# Antibody Fv mutations against an Exiguobacterium DUF4362 domain-containing protein

Target sequence: MRKRIYLLFGVGILMLAGCASNDYPSEEAIKNGDIVTTPERANVDQFETFLQRVEANKKDTIRITNYTTEGDAILEDITYDGKQFVYSLDSSRDEYCSQADDREKEVCRNMQKKAENEGYVFTLTDCQEGQDHIVFTARPGELSDR

Starting Fv, numbered sequentially along each chain: VH: EVQLEQSGAELMKPGASVKISCKATGYTFKYYNAEWIKQRPGHSLEWIGEINITKGFTYYNEKVKGKVTFTADASSNTAYMQLSSLTSEDSAVYYCARALFVISYWGQGTTLTVSS VL: DIELTQSPATLSVTPGDSVSLSCRASQSVKNALHWYQQKSHESPRLLIKYTSTLESGIPSRFSGSGSGTDFTLSINSVETEDFGVYFCQQNLTAPQTFGGGTKLDIK

In silico complex, binder last:
């Protein structure tokens, strides 16, 4: 029968979204609004915006993306769901397109802000796996001091 | 009370490998970066790179790419730097340090001498 | 890489003099410029962080100023314990870099 008619068309079309480039260059991350801290700091003010939404009990998600010397992206996602934080870490820059969502997720019930050396350290605490996570270190002058 | 205690001086032949240790006490080691700095006699300080202890991320100076490897053992509060394929240019004092916003606590240094 | 150029290379002074050490960056480092002191056979010691903030335990005769590309470490009334080498360092952009140092000698 007519196997050549092109389930290839249907399958190819359905797969388009899952097979974009595996690279995640820093210019793309910055344009997407990711916070980048290594090798150069960009969009760090977006962390303050996230904190304001958490304080208002509003859902929000941020991504902190950092790069190795080789240019491999390391992604940390923090979602506030209106009650708790969901933390995930993706350290594989060559993750398959379809595996972007395979990151392990961990629920943490609180975020602690601690002043250190005129900057601030933000830590997710009361986490499911029992391990605290330092998620962002705001350097002097990067956040409003209020 | 913050201390970074480094392993002792090393005398090595060209082509060998060496691993320098840095044991941390007086703070929660795994929540901070460990930094590595090289100083040749009479020269300035050269940043080698850093390791994020909790996440395992490393960033190396391009100038040392392929020469150094950072590892850490959070259970023993010890960071390590391995140097491979040693040459006389690797003869220096190597420091480990702790950083959160700035390098502020330094180990005592480890002298590496590479001679034929 | 961001190059830090320190001047002068050596500065000879008498205790009680006031001095200024210069650090110039090849591009803006904003306020992410720090100063270290290294005495003979010792590890470096942090003096000034983020341009002008004194590290805890550092005498108030030390001060830092500047912004962007031009920075100064000042020592008001140098004491004998201040002789040694001073390095500036930036950590805005990786790789972090150090200046070549200024040696403060007794005249």
């Amino acid at each position: 029968m007519r196997k050549r008619i092109y389930l290839l068309f249907g399958v190819g079309i359905l797969m388009l979204a899952g097979c974009a480039s595996n690279d995640y260059p820093s210019e793309e991350a910055i344009k997407n609004g990711d916070i980048v801290t290594t090798p150069e700091r960009a969009n760090v003010d977006q962390f303050e915006t996230f904190l304001q939404r958490v304080e208002a009990n509003k859902k929000d998600t941020i991504r902190i993306t950092n790069y190795t010397t080789e240019g491999d992206a390391i992604l940390e996602d923090i979602t506030y769901d209106g009650k708790q934080f969901v933390y995930s870490l993706d350290s594989s820059r060559d993750e398959y397109c379809s595996q972007a969502d395979d990151r392990e997720k961990e629920v943490c019930r609180n975020m602690q802000k601690k002043a250190e050396n005129e900057g601030y350290v933000f830590t997710l605490t009361d986490c499911q796996e029992g391990q605290d996570h330092i998620v962002f270190t705001a350097r002097p002058g990067e956040l409003s001091d209020r | 009370e913050v201390q970074l205690e480094q392993s002792g001086a090393e005398l090595m032949k060209p082509g060998a490998s060496v691993k320098i240790s840095c044991k941390a006490t007086g703070y929660t080691f795994k929540y901070y970066n460990a930094e590595w700095i090289k100083q040749r006699p009479g020269h300035s300080l050269e940043w080698i790179g850093e390791i994020n202890i909790t996440k395992g991320f490393t960033y190396y100076n391009e100038k040392v790419k392929g020469k150094v490897t950072f590892t850490a053992d959070a259970s023993s509060n010890t960071a390590y730097m391995q140097l491979s394929s040693l040459t006389s240019e690797d003869s220096a004092v190597y420091y480990c340090a702790r950083a959160l916003f700035v390098i502020s606590y330094w180990g005592q240094g480890t002298t590496l001498t590479v001679s034929s | 890489d961001i190059e830090l150029t320190q001047s002068p290379a050596t500065l000879s002074v008498t205790p009680g003099d006031s001095v200024s050490l210069s650090c110039r960056a090849s591009q803006s480092v904003k306020n992410a410029l720090h100063w270290y002191q290294q005495k003979s056979h010792e590890s470096p010691r942090l003096l000034i962080k983020y341009t002008s903030t004194l590290e805890s335990g550092i005498p108030s005769r030390f001060s830092g100023s500047g912004s962007g590309t031009d920075f100064t470490l000042s020592i008001n009334s140098v004491e004998t314990e201040d002789f040694g080498v001073y390095f500036c360092q930036q950590n805005l952009t990786a790789p972090q870099t150090f200046g070549g140092g200024t040696k403060l000698d007794i005249k």

All structures, and all judgments of whether a mutation strengthens, weakens or maintains binding, come from computation rather than measurement.

## Round 1: VL N91D

VL N91D is predicted to leave binding essentially unchanged. In CDR-L3, Asn91 makes a backbone hydrogen bond to target Arg139, whereas Asp91 forms a salt bridge with it. The charges are complementary, but nearby VH contacts are both gained and lost, with no evident net benefit. The starting design remains the parent sequence.

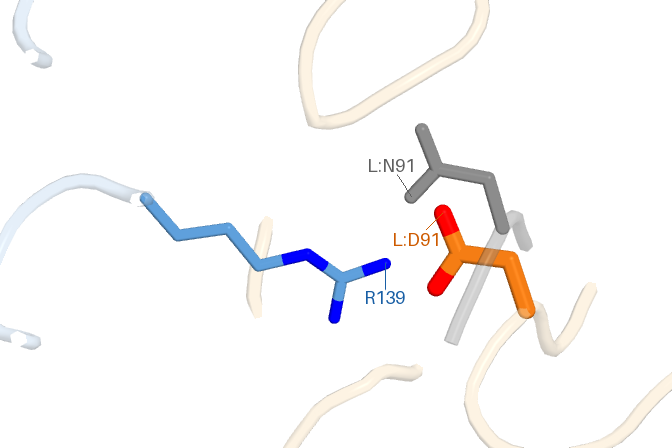
VL N91D beside target Arg139, with the old side chain in gray, the new one in orange and the target in blue. Here and below, any dashes link polar atoms that lie close in one sampled model; only those that persist from model to model count as bonds in the text.

## Round 2: VH F57M

VH F57M is predicted to impair binding. Phe57, in CDR-H2, rests against target Ile74 and Leu89, and the methionine variant cannot be docked reliably. Both side chains are hydrophobic, so this patch may prefer a rigid, flat ring to a flexible chain. Phe57 stays.

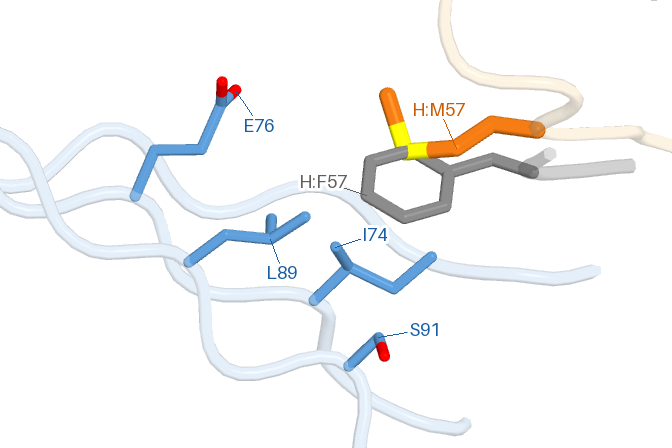
VH F57M with target Ile74, Glu76, Leu89 and Ser91.

## Round 3: VH F101W + VL A94I

This pair is expected to give a much weaker binder and is dropped. VH Phe101, in CDR-H3, lies against target Glu116, Asn117, Gly119 to Val121 and Thr137 to Arg139. VL Ala94 touches target Pro39 and shares a main-chain hydrogen bond with it. The variant has no dependable binding mode; the larger indole or the branched isoleucine could be responsible.

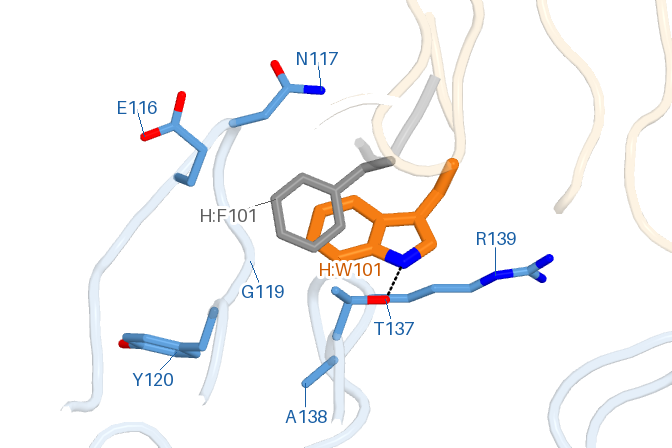
VH F101W with target Glu116, Asn117, Gly119, Tyr120 and Thr137 to Arg139.

## Round 4: VH E50D + Y59D

Together, these CDR-H2 mutations are predicted to diminish binding sharply. VH Glu50 only grazes target Thr38, but VH Tyr59 spans target Thr38, Pro39 and Tyr67 to Thr69. The variant's position is uncertain. Replacing a broad ring with a short carboxylate on this uncharged surface is the likelier cause, and neither mutation is kept.

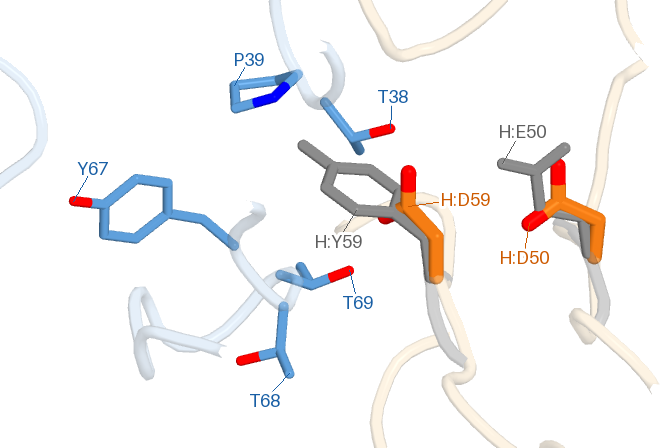
VH E50D + Y59D, superposed on the parent's pose, with target Thr38, Pro39 and Tyr67 to Thr69.

## Round 5: VH F57L + L100I + F101Y + VL T53V

The combination is predicted to impair binding severely and is discarded. In the parent sequence, VH Leu100 meets target Glu116 and Val121, and VL Thr53 meets target Glu118. The variant alters these residues and both interface phenylalanines, and yields no reliable complex. Individually conservative substitutions may add up to a poor fit, though none can be singled out.

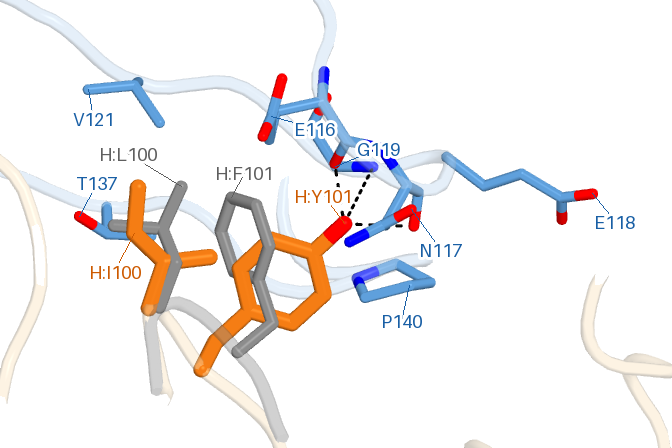
VH L100I + F101Y with target Glu116 to Gly119, Val121, Thr137 and Pro140.

## Round 6: VL T93K + A94K

These CDR-L3 mutations are predicted to improve binding. VL Thr93 only brushes target Pro39 and Glu40, whereas Lys93 lies against Glu40. VL Lys94 preserves the main-chain hydrogen bond and packing with target Pro39, and also reaches Thr38. Long, positive side chains plausibly suit this loop and its glutamate, although no salt bridge appears. Both enter the parent sequence.

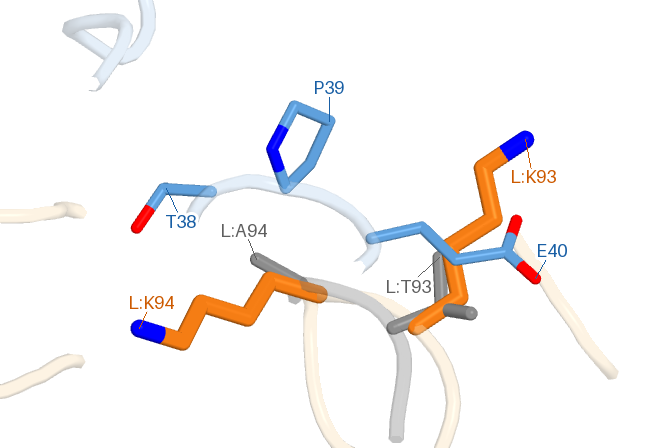
VL T93K + A94K with target Thr38, Pro39 and Glu40.

## Round 7: VH F101R

VH F101R is expected to be a far weaker binder. Phe101 now sits against target Arg41, Thr137, Ala138 and Arg139, and the arginine variant cannot be placed with confidence. It probably sacrifices ring packing while bringing positive charge near the target's arginines. Phe101 is retained.

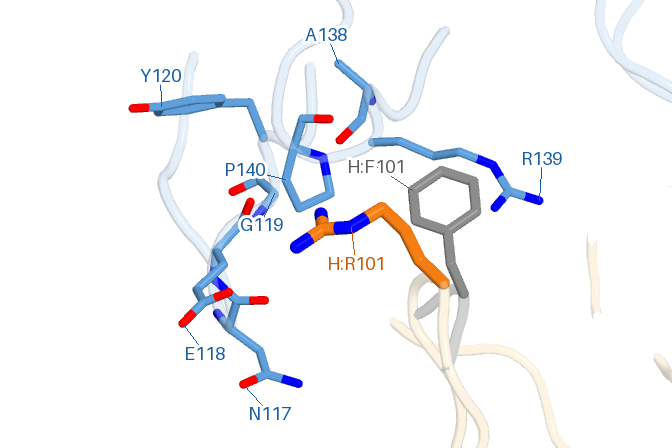
VH F101R, superposed on the parent's pose, with target Asn117 to Tyr120 and Ala138 to Pro140.

## Round 8: VH L100M

VH L100M is predicted to boost binding and is carried forward. Leu100 touches target Glu116, Gly119 and Thr137, while Met100 keeps only Glu116 and Thr137. The unbranched chain may settle more easily in this setting, but the contacts do not explain the gain.

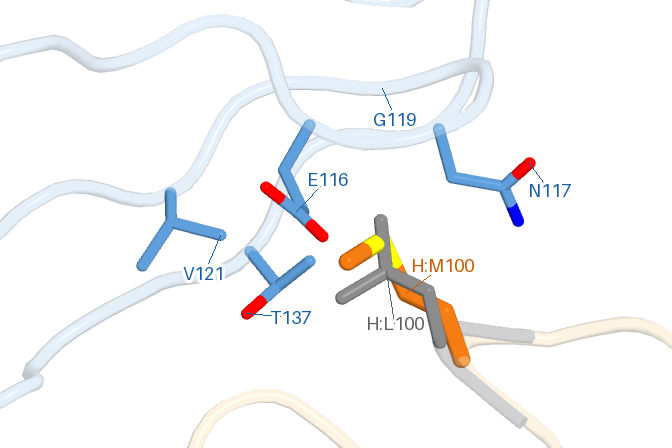
VH L100M with target Glu116, Asn117, Gly119, Val121 and Thr137.

## Round 9: VH Y31L + R98T + F101N + VL Y50H

This set is predicted to diminish binding greatly. VH Tyr31, in CDR-H1, covers target Lys114, Glu116, Val121 and Ile134; leucine reaches only Ile134. VH Asn101 hydrogen-bonds to target Thr137 and the Ala138 backbone and still touches Arg139, but loses Arg41. VH Thr98 gives up a marginal contact with target Asn117, and VL His50 touches target Pro140. The new hydrogen bonds apparently cannot offset the lost aromatic packing, and the parent sequence stands.

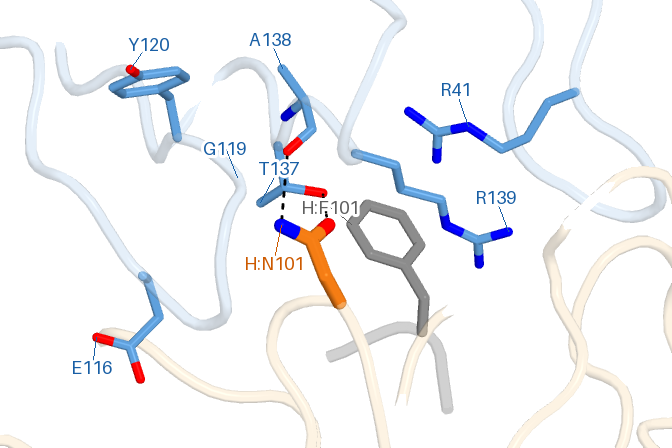
VH F101N with target Arg41, Glu116, Gly119, Tyr120 and Thr137 to Arg139.

## Round 10: VH Y59H + VL N91W

A much weaker binder is expected from this pair, which is not adopted. VH Tyr59 rests on target Thr38, Pro39, Thr68 and Thr69, whereas histidine merely skims Tyr67 to Thr69. VL Trp91 keeps the backbone hydrogen bond to target Arg139 and adds no contact. Although VH Met100 gains interactions, the smaller, more polar ring at VH 59 seems to cost more; the bulky tryptophan may also contribute.

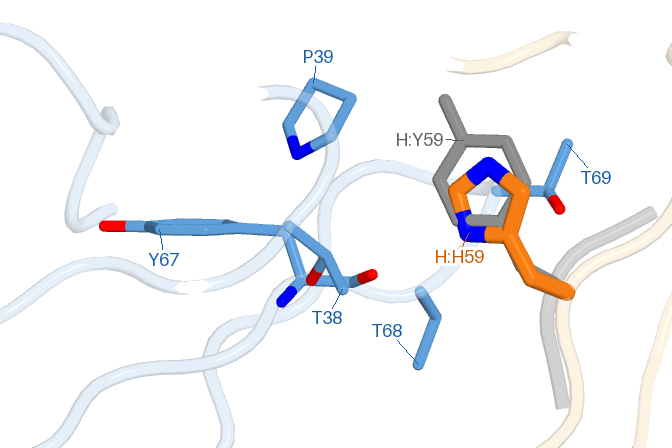
VH Y59H with target Thr38, Pro39 and Tyr67 to Thr69.

## Round 11: VH K30A + K55A + F57N + VL L92N

These mutations are predicted to impair binding heavily and are set aside. In the parent sequence, VH Lys55 forms a salt bridge with target Glu76 and hydrogen-bonds to the Ile134 backbone. VH Lys30, VH Phe57 and VL Leu92 touch target Ile134, Ile74 and Glu40, respectively. No trustworthy complex emerges, plausibly because CDR-H2 loses both a charge pair and hydrophobic packing.

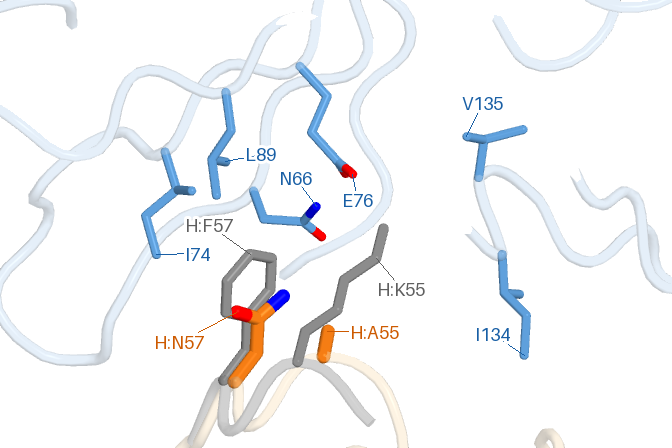
VH K55A + F57N, superposed on the parent's pose, with target Asn66, Ile74, Glu76, Leu89, Ile134 and Val135.

## Round 12: VH K30L + VL A32L

This pair is expected to give a stronger binder and joins the parent sequence. In CDR-L1, Ala32 has no stable contact, but Leu32 reaches target Arg139. VH Leu30 touches target Ile134 more lightly than lysine does, while VH Thr54 moves against Ile134 and VH Lys55 switches its hydrogen bond to the target Val135 backbone. Either the added packing on Arg139 or this CDR-H2 adjustment could underlie the gain.

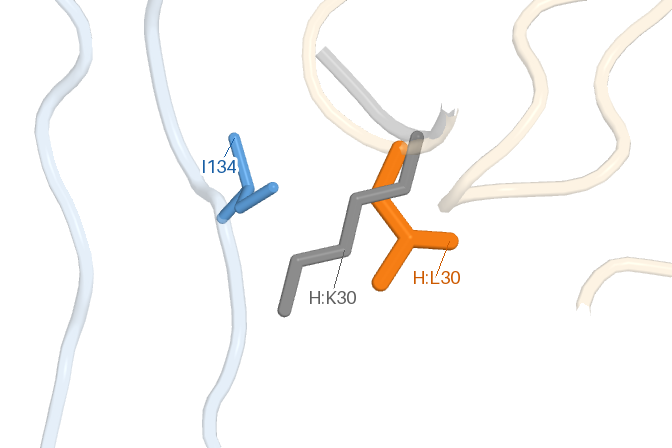
VH K30L with target Ile134.

## Round 13: VH Y32E + T54P + Y59W + VL K93N

Here the mutations are predicted to diminish binding substantially, and none is kept. VH Glu32 touches target Ile134, forfeiting the tyrosine's hydrogen bond to target Glu116, whose charge it may repel. VH Pro54 leaves target Ile134, VH Trp59 only grazes the tyrosine's patch, and VL Asn93 loses target Pro39 and Glu40. The Fv shifts and VH Tyr31 sheds much of its packing, suggesting a distributed loss of fit.

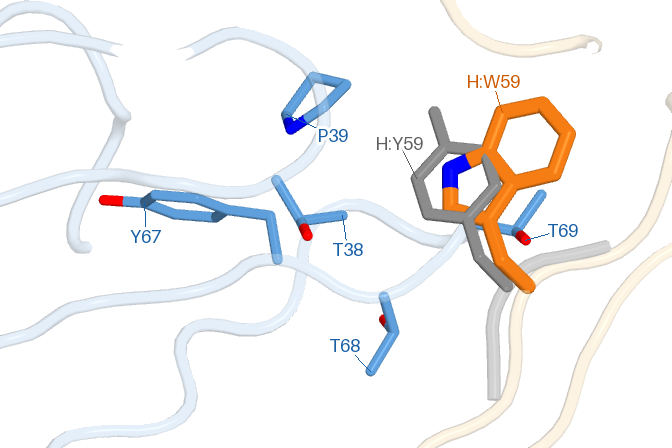
VH Y59W with target Thr38, Pro39 and Tyr67 to Thr69.

## Round 14: VH T54S + M100L + VL N91D + L92K

This combination is predicted to improve binding and is adopted. VL Asp91 adds a salt bridge to the backbone hydrogen bond with target Arg139. VL Lys92 touches target Glu40, as leucine does, and also pairs with its charge. VH Ser54 maintains contact with target Ile134. Restoring VH Leu100 keeps most of methionine's packing but loses target Val121 and a backbone hydrogen bond to Glu118, while VL Glu55 now lies near the like-charged Glu118.

The salt bridges plausibly outweigh these costs. However, N91D alone is neutral in round 1, and no mutation is isolated in this background.

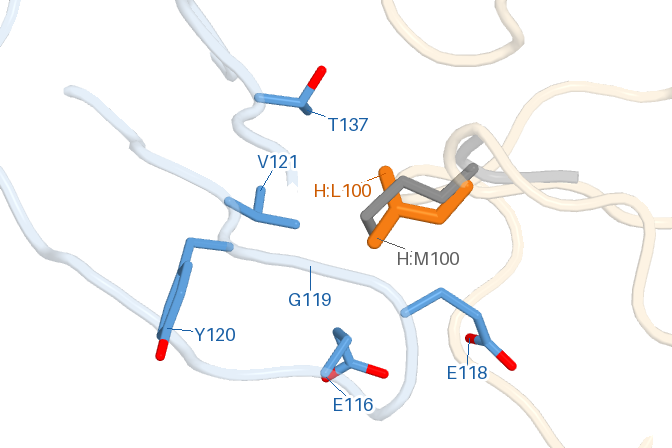
VH M100L with target Glu116, Glu118 to Val121 and Thr137.

## Final design

The round 14 variant is the best overall, with a confidently modelled interface and far stronger predicted binding than the starting Fv. It carries VH K30L + T54S and VL A32L + N91D + L92K + T93K + A94K.

Final sequence: VH: EVQLEQSGAELMKPGASVKISCKATGYTFLYYNAEWIKQRPGHSLEWIGEINISKGFTYYNEKVKGKVTFTADASSNTAYMQLSSLTSEDSAVYYCARALFVISYWGQGTTLTVSS VL: DIELTQSPATLSVTPGDSVSLSCRASQSVKNLLHWYQQKSHESPRLLIKYTSTLESGIPSRFSGSGSGTDFTLSINSVETEDFGVYFCQQDKKKPQTFGGGTKLDIK

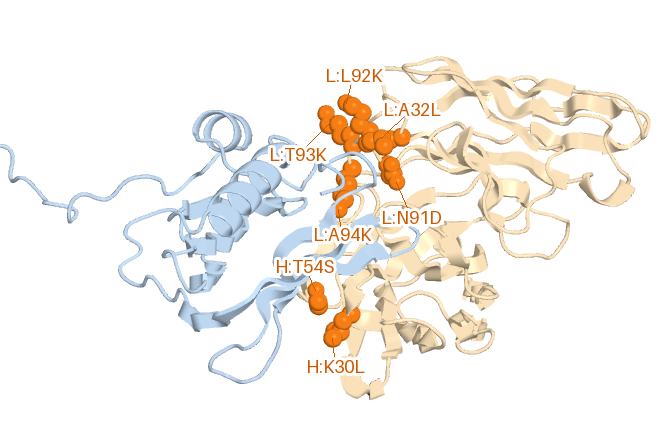
The final complex, with the target in pale blue, the Fv in pale orange and side chains that differ from the start as orange spheres.

## What the predictions favor

The predictions favor an aromatic VH core: Phe57 on target Ile74 and Leu89, Tyr59 across target Thr38, Pro39 and Tyr67 to Thr69, and Phe101 against target Arg41 and Thr137 to Arg139. Every variant replacing one of these fares worse, although only F57M and F101R are tested alone. VH Tyr31 and Tyr32 engage the surface around target Glu116, and VH 100 accepts leucine or methionine.

Around this core, the favored designs match the target's charges. VH Lys55 pairs with target Glu76, VH Arg98 with Glu118, VL Asp91 with Arg139 and VL Lys92 with Glu40. VL Leu32 adds packing on target Arg139, and lysines at VL 93 and 94 cover the target's Thr38 to Glu40 loop while preserving the main-chain hydrogen bond to Pro39.

The results argue against resizing the core rings, exchanging them for polar or flexible side chains, or placing positive charge at VH 101. A new hydrogen bond or salt bridge does not by itself ensure better predicted binding.